Mutations in a minibinder against the Mycobacterium tuberculosis zinc uptake regulation protein

This site on the zinc uptake regulation protein of Mycobacterium tuberculosis posed a problem of mixed chemistry. A leucine and a tyrosine offered nonpolar surface, but they lay among polar side chains, exposed backbone and charges of both signs. A binder had to cover the greasy part while making up for any water it stripped from the rest. All structures and outcomes here were computed, and nothing was measured at the bench.

Target sequence: MSAAGVRSTRQRAAISTLLETLDDFRSAQELHDELRRRGENIGLTTVYRTLQSMASSGLVDTLHTDTGESVYRRCSEHHHHHLVCRSCGSTIEVGDHEVEAWAAEVATKHGFSDVSHTIEIFGTCSDCRS

Starting binder, 74 residues: SRRIRREYRALKRALAGEPRLWRRFRRAFRRIRRLEQLMLFFERNYRLYAPYAELFFDLMEAFEQAEAEAAANQ

Here is the predicted structure of the unmutated complex.
């Protein structure tokens, strides 16, 4: 394994370890800031490239905010709907049988089977309200 | 910076066969002054520019280097 491959593996491990300590979605900038606070000397472009690679490989969850920004979180065993604060990125995993039932009903009405969906709800959390 | 100009020209060359993609990027680039703005452009337009991701990462590294050099001269 080359020296570049060893460094890349350590950088991936540092990012993965950080993600395992967090419960909400974070942007590459936010993750980079936290890595720096923890003493990791990893450039922002490297953090971003690594997160993109991990997301495309299914190793992290990712979604786009309504402004188009990509945010990342450790993979969840259960995928539910997400309530995301526009201001701070705080994310609450919500389960709602009514939304599930509606999605199933719409799919059945149009003759679809084996359906899945992702629902993200964006707003402002109580901590960010002025 | 010289590296930003070099990587910009590499991306221009790669997009020579895709004039609509080049124009979209060029127009936005006039307003891009920081690494985070370049990242956001790429993220918003990922479906269009994904085949050129490594060239975008090279340009992003050039921006990051330039920002680090400017901060060091403060």
């Amino acid at each position: 394994m080359s020296a570049a491959g060893v460094r890349s593996t350590r950088q991936r491990a540092a990012i993965s370890t950080l993600l395992e300590t967090l419960d909400d979605f974070r942007s590459a900038q936010e993750l980079h800031d936290e890595l720096r606070r923890r003493g990791e000397n990893i450039g922002l472009t490297t953090v971003y490239r690594t997160l993109q690679s991990m997301a495309s490989s299914g190793l992290v969850d990712t979604l786009h905010t309504d402004t188009g920004e990509s945010v990342y979180r450790r993979c969840s065993e259960h995928h539910h709907h997400h309530l995301v604060c526009r201001s701070c990125g705080s994310t609450i995993e919500v389960g709602d049988h009514e939304v599930e039932a509606w999605a199933a009903e719409v799919a059945t009405k149009h003759g679809f089977s084996d359906v899945s969906h992702t629902i993200e709800i964006f707003g402002t959390c109580s901590d960010c309200r002025s | 910076s010289r590296r930003i100009r070099r990587e910009y020209r590499a991306l221009k060359r790669a997009l020579a066969g895709e004039p609509r993609l080049w124009r979209r990027f060029r127009r936005a680039f006039r307003r891009i002054r920081r690494l985070e703005q370049l990242m956001l452009f790429f993220e918003r337009n990922y479906r269009l520019y994904a085949p050129y991701a490594e060239l975008f990462f090279d340009l992003m590294e050039a921006f990051e280097q330039a920002e680090a050099e400017a901060a060091a001269n403060q």

The starting design, the first baseline, met the target with its third and fourth helices. Binder residues Leu35, Met39, Phe42, Phe57 and Met60 covered the patch formed by the target's Leu44 and Tyr48. Around them, binder Glu54 and Glu61 formed salt bridges with target Arg49, and binder Glu64 hydrogen-bonded to target Leu44 and Thr45.

Glu36Arg in the third helix, combined with Phe57Tyr in the fourth, was predicted to be tolerated. Position 36 exchanged a hydrogen bond with the target's Gln29 for a salt bridge with its Glu69, while the new tyrosine lay against target Tyr48 and Arg49 as phenylalanine had. One polar contact may simply have paid for the other. Neither mutation was kept.

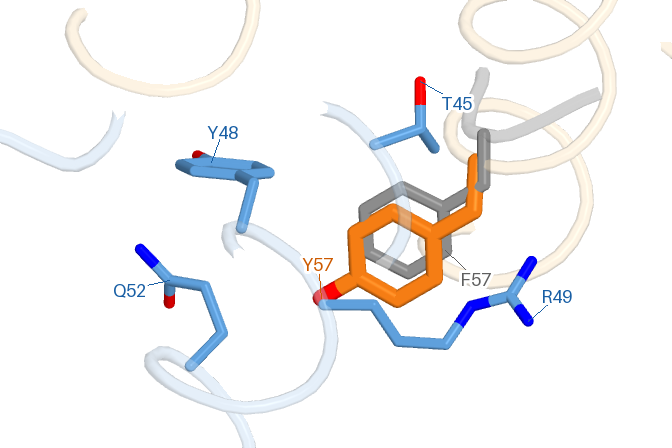
Phe57Tyr, with the old side chain in gray, the new one in orange, and target Thr45, Tyr48, Arg49 and Gln52 in blue. Each close-up shows one of several predicted models, with close polar atoms joined by dashes; the discussion ignores those that don't recur across predictions.

Phe57Tyr alone performed about as well as the baseline in silico. The ring stayed against the target's Tyr48 and Arg49 and also reached its Gln52. Losses elsewhere, including the salt bridge from binder Glu54 to target Arg49, may have offset that gain. The baseline stood.

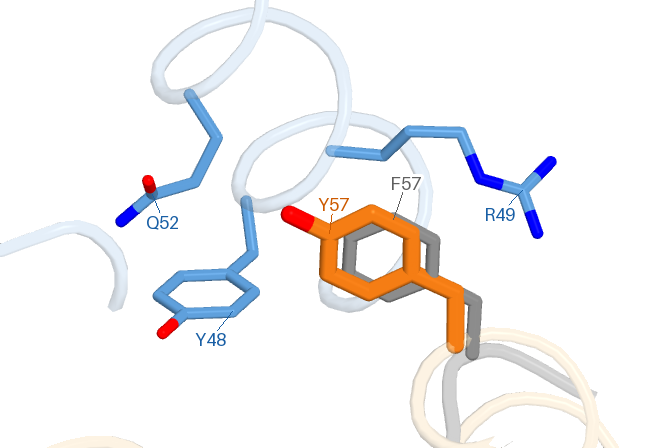
Phe57Tyr beside target Tyr48, Arg49 and Gln52.

Met60Leu, in the fourth helix, was neither favored nor disfavored by the calculation. Methionine had touched the target's Thr45 and Tyr48, whereas the shorter, branched leucine reached only Tyr48. Nonpolar contact with that ring seemed sufficient here, and Met60 was retained.

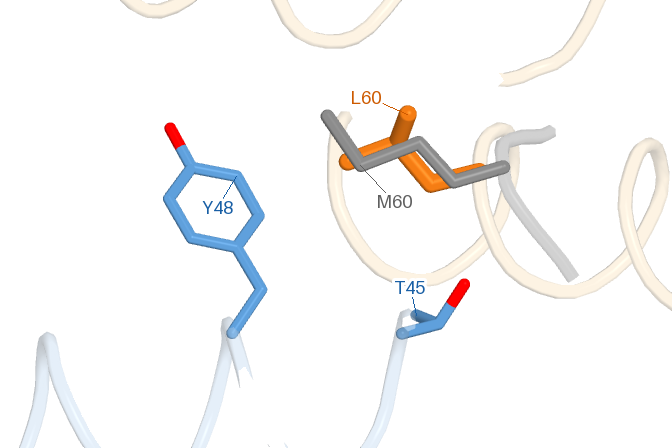
Met60Leu with target Thr45 and Tyr48.

With Phe57Trp, the design was predicted to bind more weakly. The indole still met the target's Tyr48 and Arg49, but binder Glu54 lost its salt bridge, and binder Met60 and Glu61 came away from target Thr45. The larger ring probably fitted at its neighbors' expense, and it was dropped.

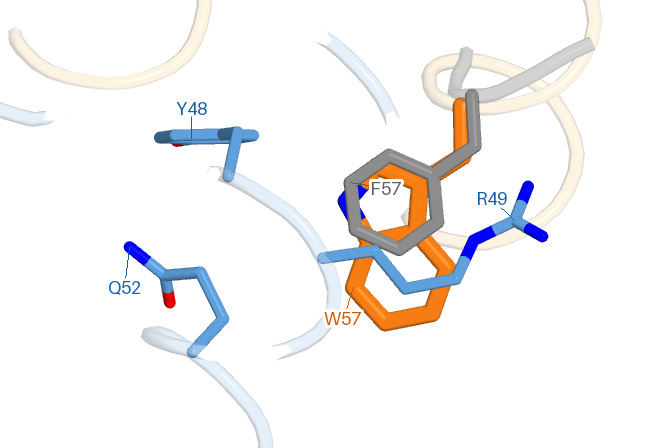
Phe57Trp near target Tyr48, Arg49 and Gln52.

Met39Phe, in the third helix, was predicted to be severely damaging. Like methionine, the ring contacted the target's Leu44 and Tyr48, and it extended to Ala28 and Gln29. However, binder Glu43 and Arg44 lost their hydrogen bonds to the target backbone at Ser70 and Thr67, and binder Glu36 and Glu43 sat near acidic target residues. A rigid ring may have pushed the helix out of position, despite touching more of the target. Met39 stayed.

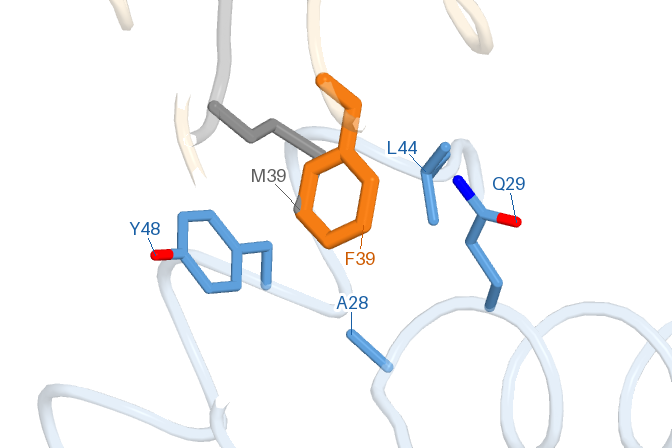
Met39Phe among target Ala28, Gln29, Leu44 and Tyr48.

Phe42Met, one turn along the same helix, outperformed the baseline in silico. Both side chains rested on target Tyr48, but binder Met39 now also reached target Ala28. The flexible methionine plausibly let the helix settle more closely than a ring allowed. This variant became the baseline.

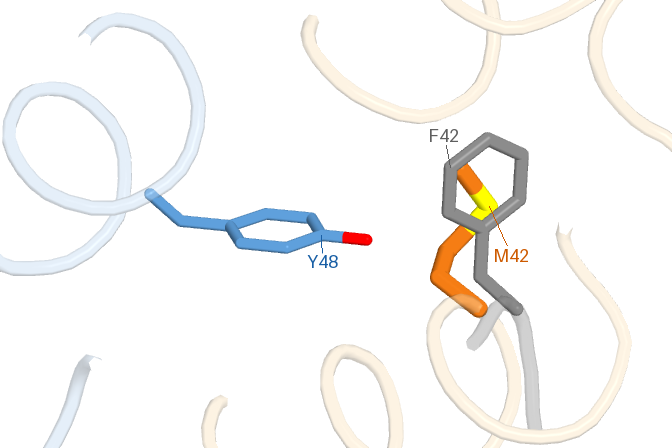
Phe42Met next to target Tyr48.

On that background, Glu36Arg was slightly favored by the calculation. Glutamate had only grazed the target's Gln29 in this baseline, while arginine lay against it and formed a hydrogen bond. Its length and donor groups probably suited the glutamine amide. Arg36 was carried forward with Met42.

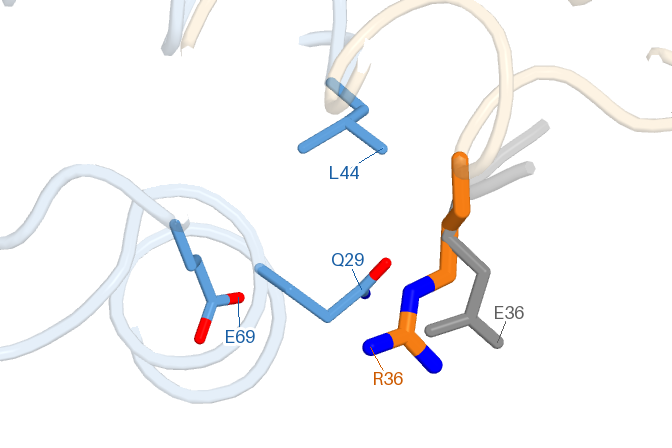
Glu36Arg with target Gln29, Leu44 and Glu69.

Arg36Tyr underperformed in silico. Tyrosine still touched target Gln29 but made no hydrogen bond to it, and binder Met39, Glu43 and Tyr46 lost contact with target Ala28, Ser70 and Gln52, respectively. The position appeared to prefer a flexible polar side chain to a ring, and arginine remained.

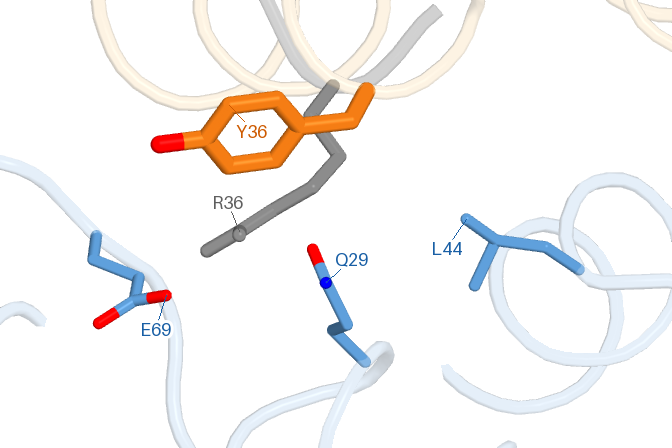
Arg36Tyr with target Gln29, Leu44 and Glu69.

The calculation strongly disfavored Phe57Asp. Phenylalanine had covered the target's Tyr48 and Arg49, but with aspartate the binder could not be placed reliably, so no new contacts could be assigned. Although an acid might seem a natural partner for arginine, losing the broad aromatic surface probably cost much more. The mutation was discarded.

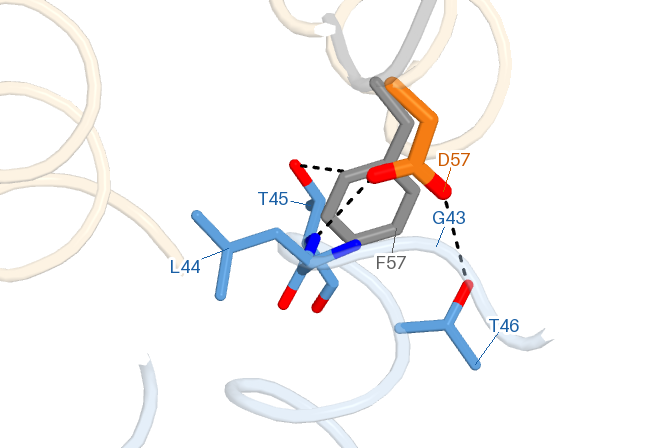
Phe57Asp, with the old binder overlaid on the new pose, near target Gly43, Leu44, Thr45 and Thr46.

Met42Tyr was predicted to be damaging. Tyrosine kept the contact with target Tyr48, and new interactions appeared, including a salt bridge from binder Arg36 to target Glu69. Among the losses, however, was the contact between binder Met39 and target Ala28 that had arrived with Met42. Methionine had now bettered both rings tried here, suggesting that a slim side chain fitted best, and it was retained.

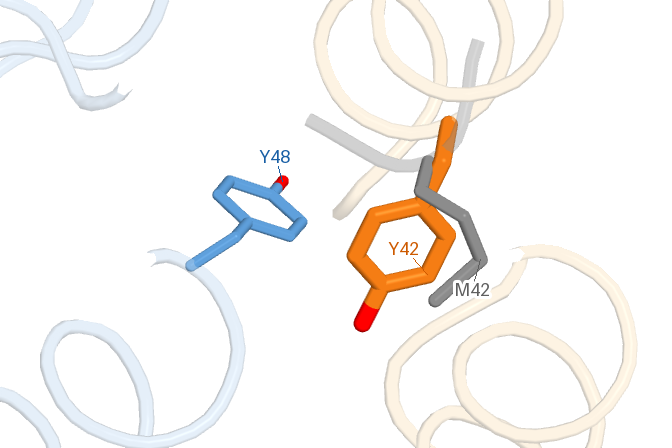
Met42Tyr next to target Tyr48.

Leu40His, in the third helix, left the prediction essentially unchanged. Leucine had leaned on the target's Glu69, whereas histidine merely brushed its Thr67 and Gly68. Binder Glu43 no longer held its charge near target Glu69, but this and other shifts brought no net benefit. Leu40 stayed, although its contact seemed dispensable.

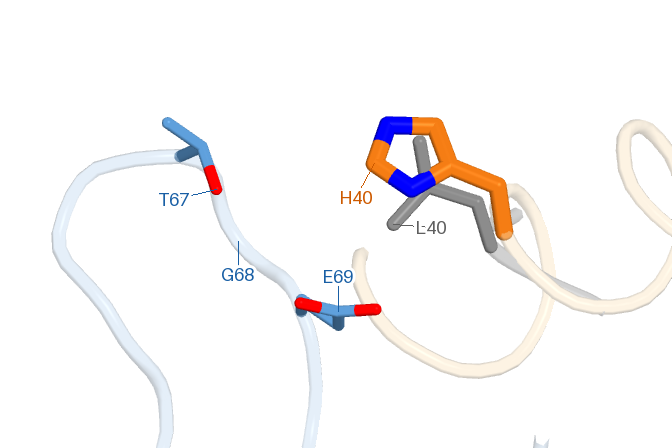
Leu40His beside target Thr67, Gly68 and Glu69.

Tyr49Leu, farther along the third helix, was predicted to be tolerated. Neither side chain engaged the target consistently, which probably explained the indifference. Elsewhere, binder Phe57 reached target Gln52 and binder Arg44 lost its hydrogen bond to target Thr67. The mutation was not adopted.

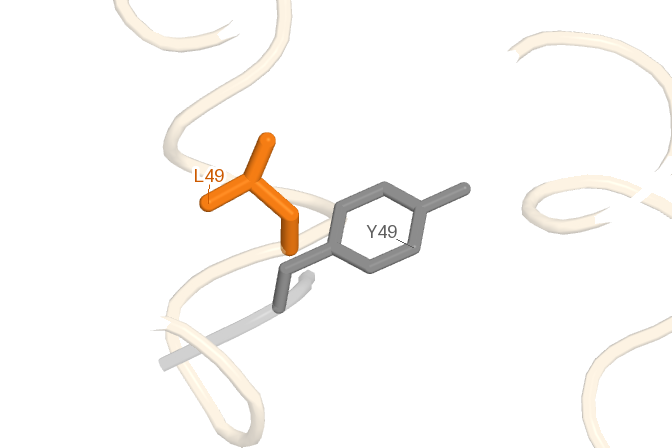
Tyr49Leu, with no target residue near enough to be drawn.

The variant pairing Glu43Gln, in the third helix, with Phe57Tyr was predicted to bind more tightly. Glu43 had rested on the target's Tyr48, Glu69 and Ser70, with its negative charge close to that of Glu69. Neutral glutamine preserved the packing and hydrogen-bonded to the backbone of Ser70, while its own backbone bonded to target His64. Tyr57 kept the old ring's contacts. Relief of repulsion and the added bonds offered a plausible explanation, since Phe57Tyr had been neutral earlier, but Glu43Gln was never tried alone. Both mutations entered the baseline.

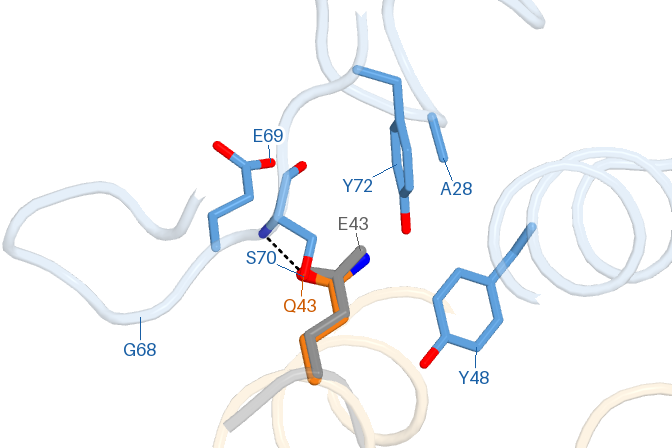
Glu43Gln among target Ala28, Tyr48, Gly68, Glu69, Ser70 and Tyr72.

Leu35Tyr with Met42Leu, both in the third helix, slightly underperformed in silico. Tyr35 kept leucine's contact with target Leu44 and added hydrogen bonds to target Thr45, and Leu42 still met target Tyr48. Binder Met39, though, lost its hold on both Leu44 and Tyr48. That lost packing may have outweighed the new bonds, but neither mutation could be blamed individually. Both were left behind.

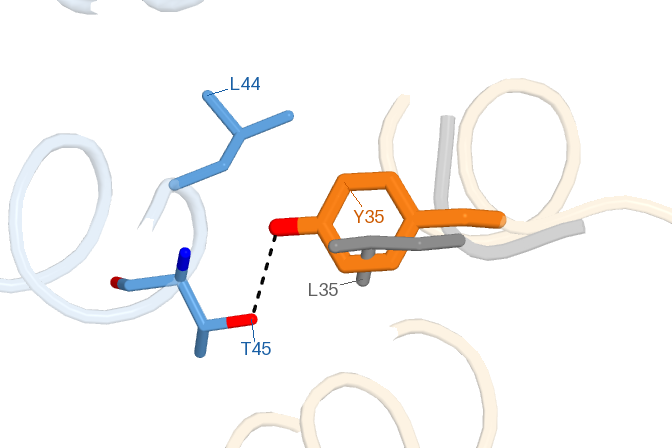
Leu35Tyr beside target Leu44 and Thr45.

Arg24Lys in the second helix, together with Ala50Gly in the third, made no appreciable difference to the calculation. Neither position had a lasting contact with the target before or after. Binder Arg36 and Tyr46 lost some packing at no evident cost, and the baseline was unchanged.

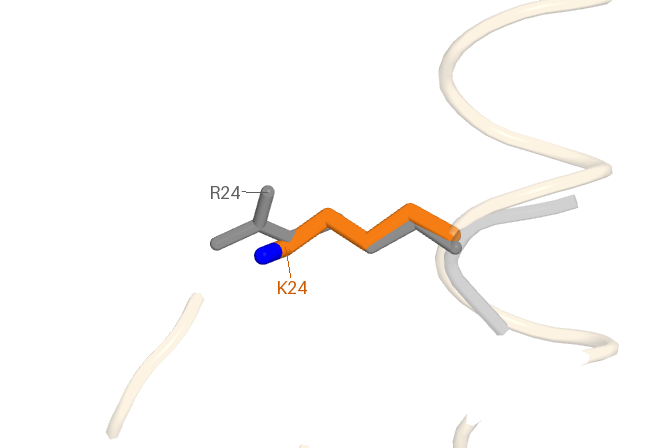
Arg24Lys, with no target residue within drawing distance.

The best design overall carried Glu36Arg, Phe42Met, Glu43Gln and Phe57Tyr. It outperformed the starting binder in silico by a wide margin, and its interface was predicted with confidence.

Final binder: SRRIRREYRALKRALAGEPRLWRRFRRAFRRIRRLRQLMLFMQRNYRLYAPYAELFYDLMEAFEQAEAEAAANQ

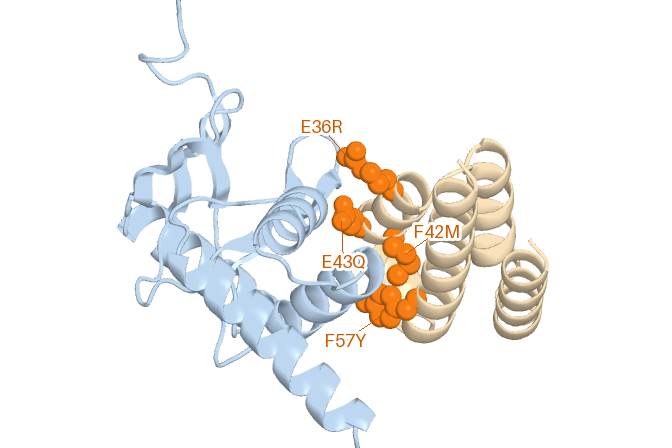
The final complex, with the target in pale blue, the binder in pale orange, and side chains that differ from the start as orange spheres.

Taken together, the predictions favored a binder that covered the target's Leu44 and Tyr48 without crowding them. That meant flexible methionines at binder positions 39 and 42, methionine or leucine at 60, and phenylalanine or tyrosine at 57, with leucine retained at 35. At the polar rim, they slightly favored arginine at 36, facing target Gln29, and favored neutral glutamine at 43, near target Glu69, at least alongside Tyr57. Binder Glu54 and Glu64 supplied the salt bridge to target Arg49 and the hydrogen bonds to target Leu44 and Thr45, though neither was varied. The choices to avoid, on these predictions, were phenylalanine at 39, phenylalanine or tyrosine at 42, tyrosine at 36, and either a bulky tryptophan or a short, acidic aspartate at 57.